Substitutions in a minibinder against 2-amino-4-hydroxy-6-hydroxymethyldihydropteridine diphosphokinase

The target was 2-amino-4-hydroxy-6-hydroxymethyldihydropteridine diphosphokinase from Alteromonadales.

Target sequence: MAEIYISIGSNIERERHFQNGLRALIERFPDYRHSNVYESEPVGFSGRNFFNSVFAATTSLNVEQVCQILKQIEHDNGRTRGDKKFSPRTLDLDLLMYDDLICELPAQLPRDEITKNAFVLLPLSEVAAQVKHPVVGETIQTIWQNYHNPSQKLWKVEL

Starting binder sequence: ERYITARDLRDEFSRAPDDEGAAERVLARVRERLGARSGLYFERAVARFSRRYLRRFRRRAARRQ

Predicted complex (target, then binder):
């Protein structure tokens, strides 16, 4: 069994796509927890605000199987290849950690955004407070407590 | 072996009393295990891990003094 942590993000029809993504995750990973949902301003560009959350689960699937499931759920929440110009990319599911793996493929783990972006770190700290970051060696709670980036604005929302 | 764990890295550093060489030995083993699947992210991760190991080791040595 492995502990996994998945970032959920959406900024296009975000209530619908976020809730569809969460429902699909619960169906595939029934032994789960999730963080509060946050609204965040986009980092590095102008655009619509995001909904962000972290989904945590225990699974018997390997890291390749987990990554393939996430790609399938993202695909199911986008348009098919025949209508690309009318198919917004509406759901981002990013594997943040798979136990204490450090790897380049099938995904870069632990994901770099954990220590860089408040919209990942804050919700992750709600479901993984006592988990040690595999590279940094500190708990996620400690990393959050020492985090400071006033340019990243986010606030809790209710869905 | 397609990946390595934080436990694996910790074990490598605990077996290697010469800290200057430990990161290169772990990188060499990881490259051998992964072949073409290793890369820049892995090298940066090992480098960052080695720095925290050195800091932790120095702190433990200072407390024994």
């Amino acid at each position: 069994m492995a502990e996994i942590y998945i970032s959920i993000g959406s900024n296009i029809e975000r209530e619908r796509h976020f809730q569809n993504g969460l429902r699909a995750l619960i169906e595939r990973f029934p032994d789960y927890r999730h963080s509060n949902v946050y609204e965040s301003e986009p980092v590095g560009f102008s655009g619509r605000n995001f909904f962000n959350s972290v989904f945590a689960a225990t699974t018997s699937l390997n890291v390749e199987q987990v990554c393939q499931i996430l790609k399938q759920i993202e695909h199911d929440n986008g348009r098919t290849r025949g209508d690309k110009k009318f198919s917004p990319r509406t759901l981002d599911l990013d594997l943040l950690m798979y136990d204490d793996l450090i790897c380049e493929l099938p995904a870069q783990l632990p994901r770099d955004e954990i220590t860089k972006n408040a919209f990942v770190l804050l919700p992750l700290s709600e479901v993984a407070a006592q988990v040690k970051h595999p590279v940094v060696g500190e708990t996620i709670q400690t990393i959050w407590q020492n985090y400071h980036n006033p340019s990243q604005k986010l606030w809790k929302v209710e869905l | 072996e397609r990946y390595i764990t934080a436990r694996d890295l910790r074990d490598e550093f605990s077996r290697a009393p010469d800290d200057e060489g430990a990161a290169e030995r772990v990188l060499a083993r990881v490259r051998e295990r992964l072949g073409a699947r290793s890369g820049l992210y892995f090298e940066r991760a090992v480098a960052r891990f080695s720095r925290r190991y050195l800091r932790r080791f120095r702190r433990r040595a200072a407390r024994r003094q």

All structures and effects on binding described here came from computation, not from experiment.

The first variant introduced R2E and R37Y into loops of the starting binder, which served as the template (the best design so far). Arg2 had no stable target contact, and Arg37 grazed target Glu64, Glu104, Leu105 and Pro106. Predicted affinity fell, and both substitutions were dropped. Tyr37 rested against target Leu105 and Glu2 found no partner, while binder Phe42 lost contact with target Cys103. Removing positive charge near acidic target residues may have contributed.

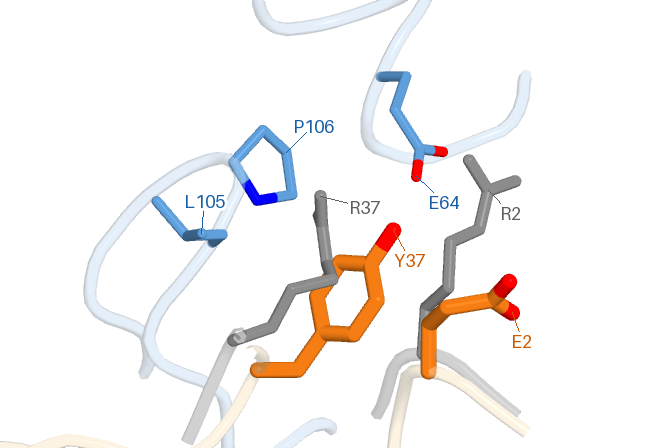
R37Y and R2E with target Glu64, Leu105 and Pro106, showing old side chains in gray, new ones in orange and target residues in blue. Dashes in these pictures mark polar contacts in a single prediction; the discussion ignores those that don't recur across predictions.

A6G in helix 1 was paired with Y41E in helix 3. Ala6 had contacted target Asp100 and Pro134, hydrogen-bonding to Asp100 through its backbone. Tyr41 had lain against target Gln108 and Leu109, with hydrogen bonds to Glu104 and the Pro110 backbone. Predicted affinity was far lower, and the variant was discarded. It could not be placed reliably on the target, so the cause remained uncertain, although glycine can destabilize a helix and glutamate lacks an aromatic packing surface.

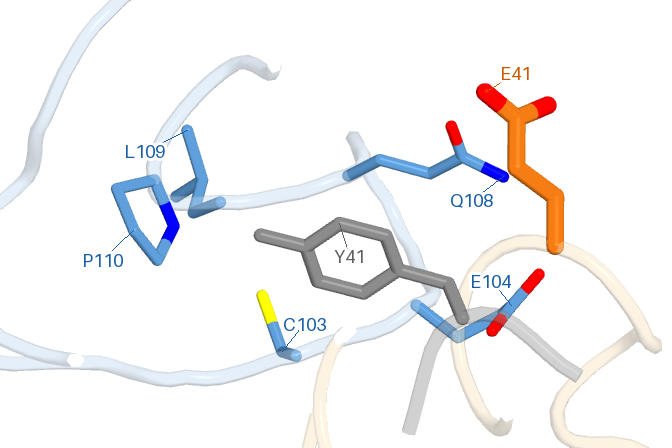
Y41E overlaid on the template's pose, with target Glu104, Gln108, Leu109 and Pro110.

The single substitution A45M changed a helix 3 residue that only just reached target Ile102 and Val135. Predicted affinity rose, making this variant the template. Met45 packed against both residues, suggesting that its longer nonpolar chain filled space left by alanine. Nearby, target Asp112 gained a salt bridge with binder Arg44 and accepted a hydrogen bond from binder Tyr41 at its backbone, although binder contacts with target Leu109 and Val136 loosened.

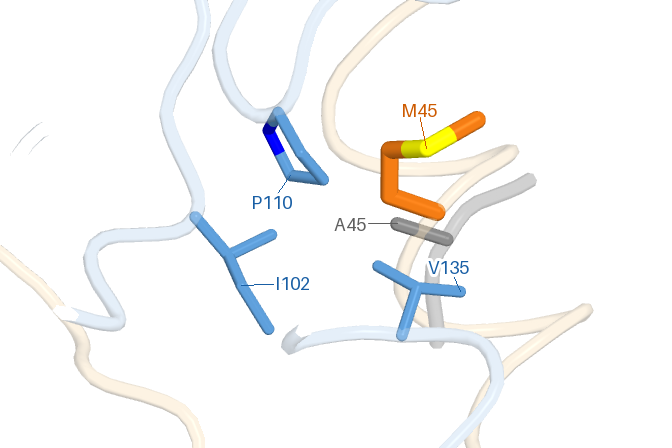
A45M with target Ile102, Pro110 and Val135.

Next came L9M in helix 1 and F42A in helix 3. Both original residues had touched target Ile102, and Phe42 also met target Cys103. Predicted affinity fell sharply, so the template was retained. Met9 still reached Ile102, but Ala42 did not, despite keeping the Cys103 contact and a backbone hydrogen bond to target Glu104. Reduced hydrophobic cover over Ile102 was a likely cause, though the substitutions were not separated.

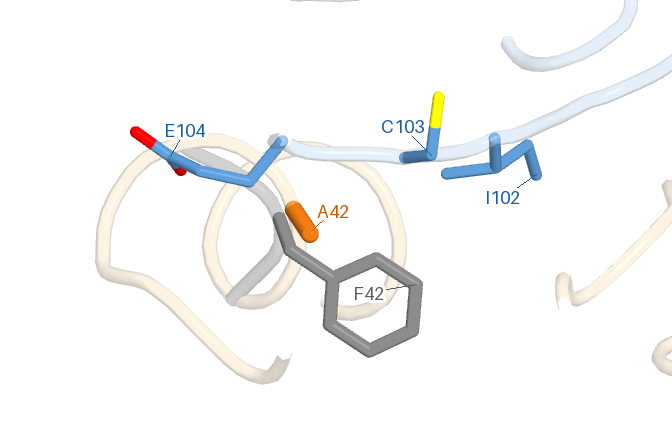
F42A with target Ile102, Cys103 and Glu104.

L40P and F42M were combined in helix 3, where Leu40 had brushed target Glu104 and Phe42 had covered target Ile102 and Cys103. The pair gave higher predicted affinity and was carried forward. Pro40 and Met42 reproduced their predecessors' contacts, and binder Tyr3 lost contact with target Pro106, so the contacts did not explain the gain. A flexible methionine may have fitted more easily, or proline may have steadied the start of the helix.

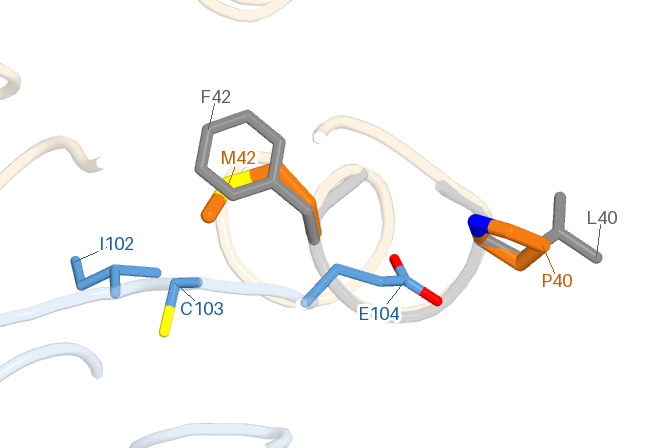
F42M and L40P with target Ile102, Cys103 and Glu104.

T5L and S38N altered two loop residues: Thr5, which lay against target Asp100, and Ser38, which skimmed target Glu104. A large fall in predicted affinity ruled the variant out. Leu5 added a contact with target Leu101, and Asn38 had no lasting partner. Binder Tyr3 lost target Val63, while binder Ile4 and Leu9 stopped packing against target Ile102, suggesting that the N-terminal segment had been unseated.

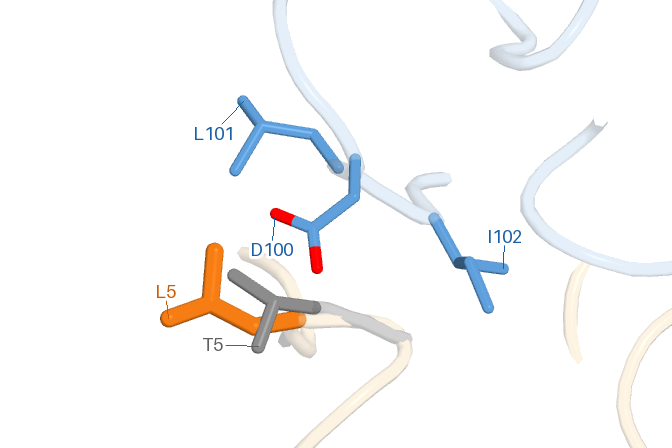
T5L with target Asp100, Leu101 and Ile102.

R52G removed a helix 3 side chain with only glancing contacts along target Pro134 to Gly137. Predicted affinity was essentially unchanged, and the template stayed. Gly52 made no stable contact; binder Arg48 gained a hydrogen bond to target Thr115, while binder Tyr41 lost its bond to target Asp112. The arginine at this peripheral site apparently contributed little.

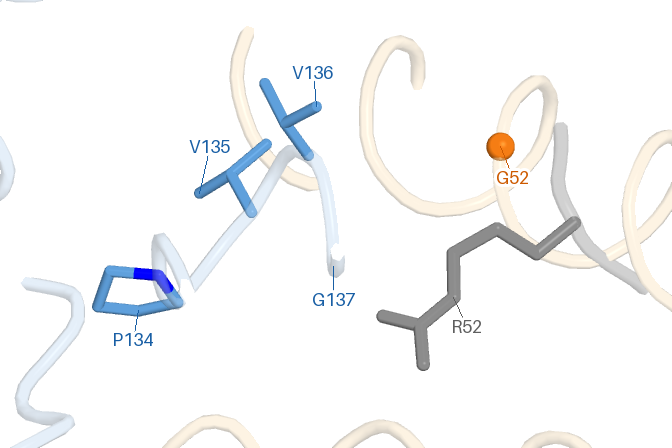
R52G with target Pro134, Val135, Val136 and Gly137.

Another variant carried the loop substitutions Y3E and R37V. Tyr3 had contacted target Val63, Leu101 and Cys103 and hydrogen-bonded to Glu64. In this template, Arg37 formed a salt bridge with target Glu64 and a hydrogen bond to the target Leu105 backbone. Predicted affinity was much lower, and neither change was kept. Glu3 retained only Leu101, and Val37 made neither of the arginine's bonds. Lost aromatic packing and a less favorable charge near Glu64 were both plausible causes.

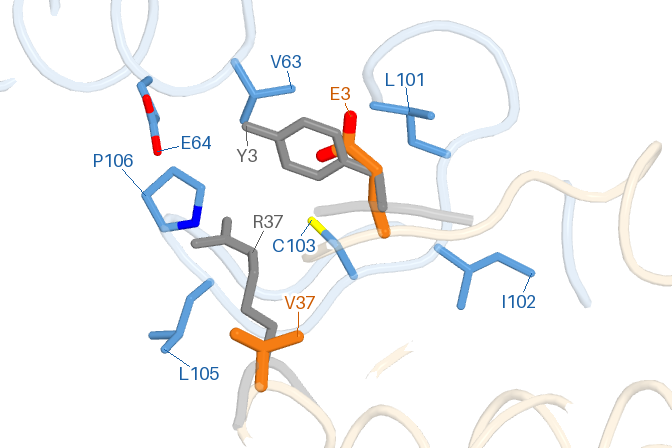
Y3E and R37V with target Val63, Glu64, Leu101, Cys103 and Leu105.

T5K and M42A replaced the loop threonine beside target Asp100 and the helix 3 methionine over target Ile102 and Cys103. Predicted affinity fell, leaving the template in place. Lys5 made only marginal contacts, although binder Arg7 gained a salt bridge with Asp100. Binder Ala42 and Leu9 both failed to reach Ile102, again suggesting that this hydrophobic residue needed covering.

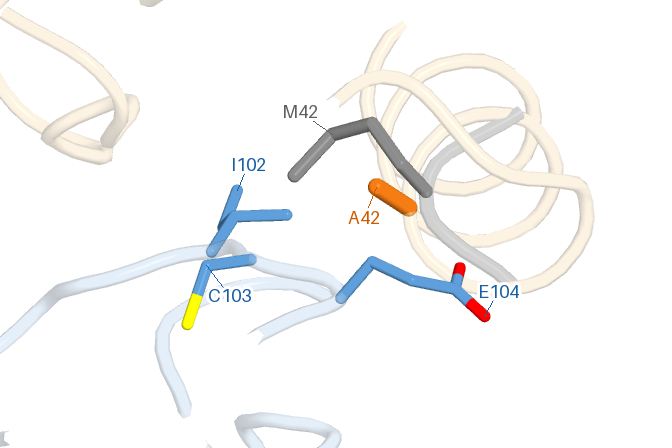
M42A with target Ile102, Cys103 and Glu104.

R44L and M45Y changed neighbors in helix 3. Arg44 had paired with target Asp112, and Met45 had rested against target Ile102 and Val135. The variant had far lower predicted affinity and was set aside. Tyr45 kept both contacts and added a hydrogen bond to the target Pro110 backbone, but Leu44 could not replace the salt bridge, and binder Phe49 lost Val135. The missing charge, the bulkier ring or both may have been responsible.

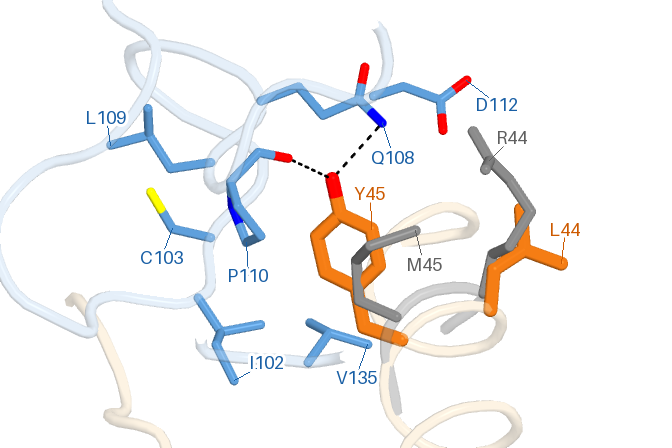
M45Y and R44L with target Ile102, Pro110, Asp112 and Val135.

R37A and M45V shortened the loop arginine bonded to target Glu64 and Leu105 and the helical methionine touching target Ile102 and Val135. Predicted affinity was lower, and the template was kept. Val45 preserved both hydrophobic contacts, whereas Ala37 merely grazed target Glu104 and binder Leu9 slipped off Ile102. The arginine's lost bonds offered the simplest explanation, although a poorer fit of valine could not be excluded.

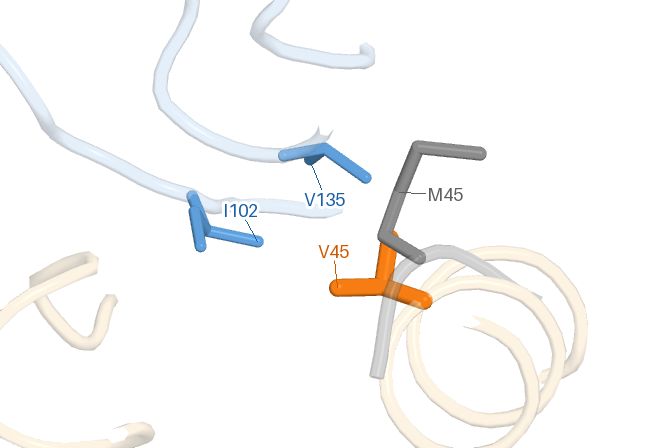
M45V with target Ile102 and Val135.

I4M and A6E lay where the N-terminal loop entered helix 1. Ile4 had met target Ile102 through both packing and a backbone hydrogen bond, and Ala6 had sat against target Asp100 and Pro134. Predicted affinity hardly moved, and the pair was not adopted. Met4 lost the packing, and Glu6 brought a like charge close to Asp100. Both residues kept their backbone hydrogen bonds, which may explain the tolerance.

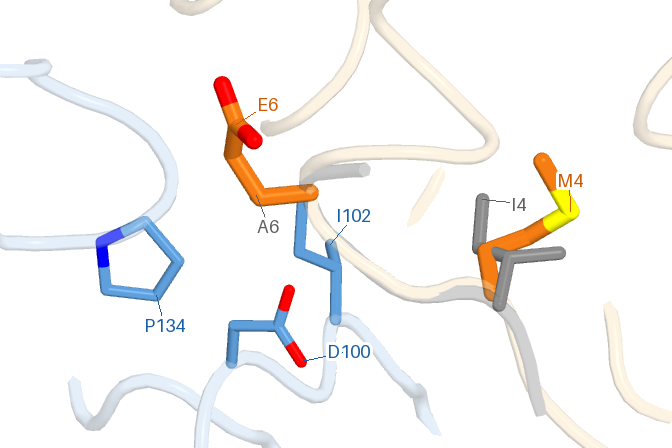
A6E and I4M with target Asp100, Ile102 and Pro134.

A6N alone replaced the same alanine beside target Asp100 and Pro134. Predicted affinity fell, so alanine was retained. Asn6 kept the existing contacts and added a hydrogen bond to the Pro134 backbone, while binder Arg52 gained bonds to target Val136 and Glu138. These contacts did not account for the fall, showing that extra polar bonds need not improve a prediction.

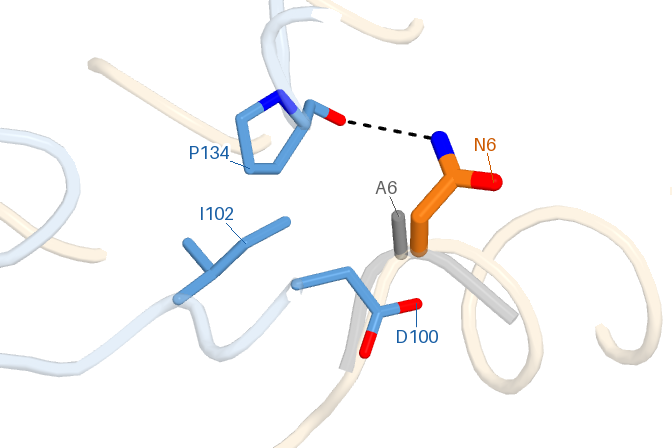
A6N with target Asp100, Ile102 and Pro134.

R2M was then combined with A6M. In this template, loop residue Arg2 formed a salt bridge with target Glu64, while Ala6 adjoined target Asp100 and Pro134. Predicted affinity fell steeply, and both substitutions were rejected. Met2 lost the salt bridge; Met6 kept alanine's contacts, but binder Arg7 lost its backbone hydrogen bond to Asp100. That bond had also vanished in the tolerated variant containing Glu6, making the lost charge pair a likelier, though unproven, cause.

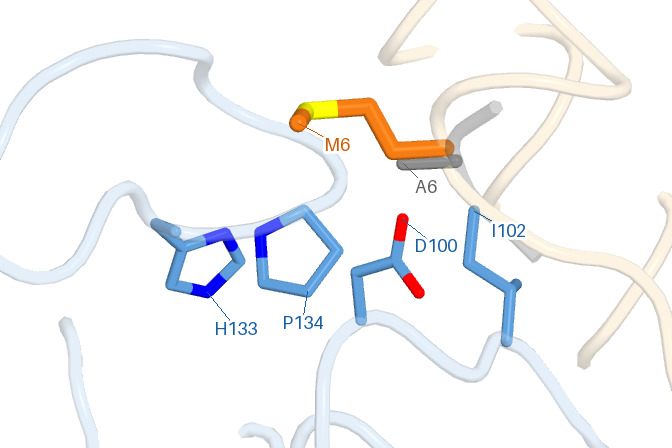
A6M with target Asp100, Ile102, His133 and Pro134.

R37H and G39Q altered the loop before helix 3. Arg37 had bonded to target Glu64 and Leu105, and the Gly39 backbone to target Glu104. With predicted affinity much lower, the variant went no further. His37 had no stable contact, Gln39 touched Glu104 without the hydrogen bond, and binder Met42 also lost its backbone bond to Glu104. The loop may have depended on arginine's reach and charge, glycine's conformational freedom, or both.

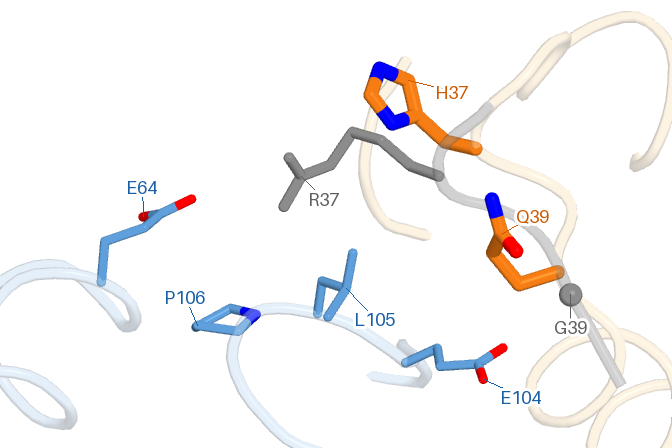
R37H and G39Q with target Glu64, Glu104, Leu105 and Pro106.

M42L and R52Q were made in helix 3, where Met42 had covered target Ile102 and Cys103 and Arg52 had skirted target Pro134 to Gly137. Predicted affinity rose, and both entered the template. Leu42 kept methionine's contacts, and Gln52 settled against target Val136. Either this added contact or a snugger fit of the less flexible leucine could have produced the gain.

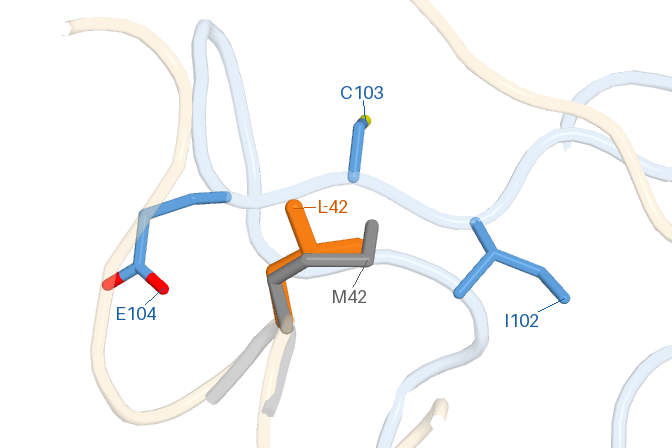
M42L with target Ile102, Cys103 and Glu104.

The best design overall differed from the start by L40P, F42L, A45M and R52Q. Its predicted affinity was far higher than that of the starting binder, and its interface was modelled with confidence.

Final binder sequence: ERYITARDLRDEFSRAPDDEGAAERVLARVRERLGARSGPYLERMVARFSRQYLRRFRRRAARRQ

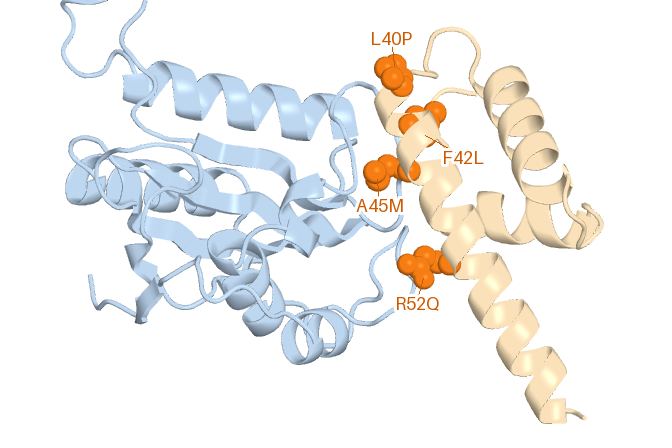
The final complex, with the target in pale blue, the binder in pale orange and side chains that differ from the start as orange spheres.

Overall, the predictions favored hydrophobic cover over target Ile102, Cys103 and Val135, supplied by leucine or methionine at binder position 42 and methionine at 45, supported by Ile4, Leu9 and Phe49. Only A45M was shown to help on its own. Binder Tyr3 and Tyr41 flanked this core with rings that both packed and hydrogen-bonded, and the backbones of residues 4, 6, 7, 41 and 42 bonded to target Asp100, Ile102 or Glu104.

Around the core, the predictions favored positive charges facing the target's acids, with binder Arg2 and Arg37 at target Glu64 and binder Arg44 at target Asp112; position 52 needed no charge. They disfavored asparagine at binder position 6 and, on evidence from paired substitutions, loss of those three arginines, alanine at 42, glutamate in place of either tyrosine, and replacement of Thr5, Ser38 or Gly39 with larger residues.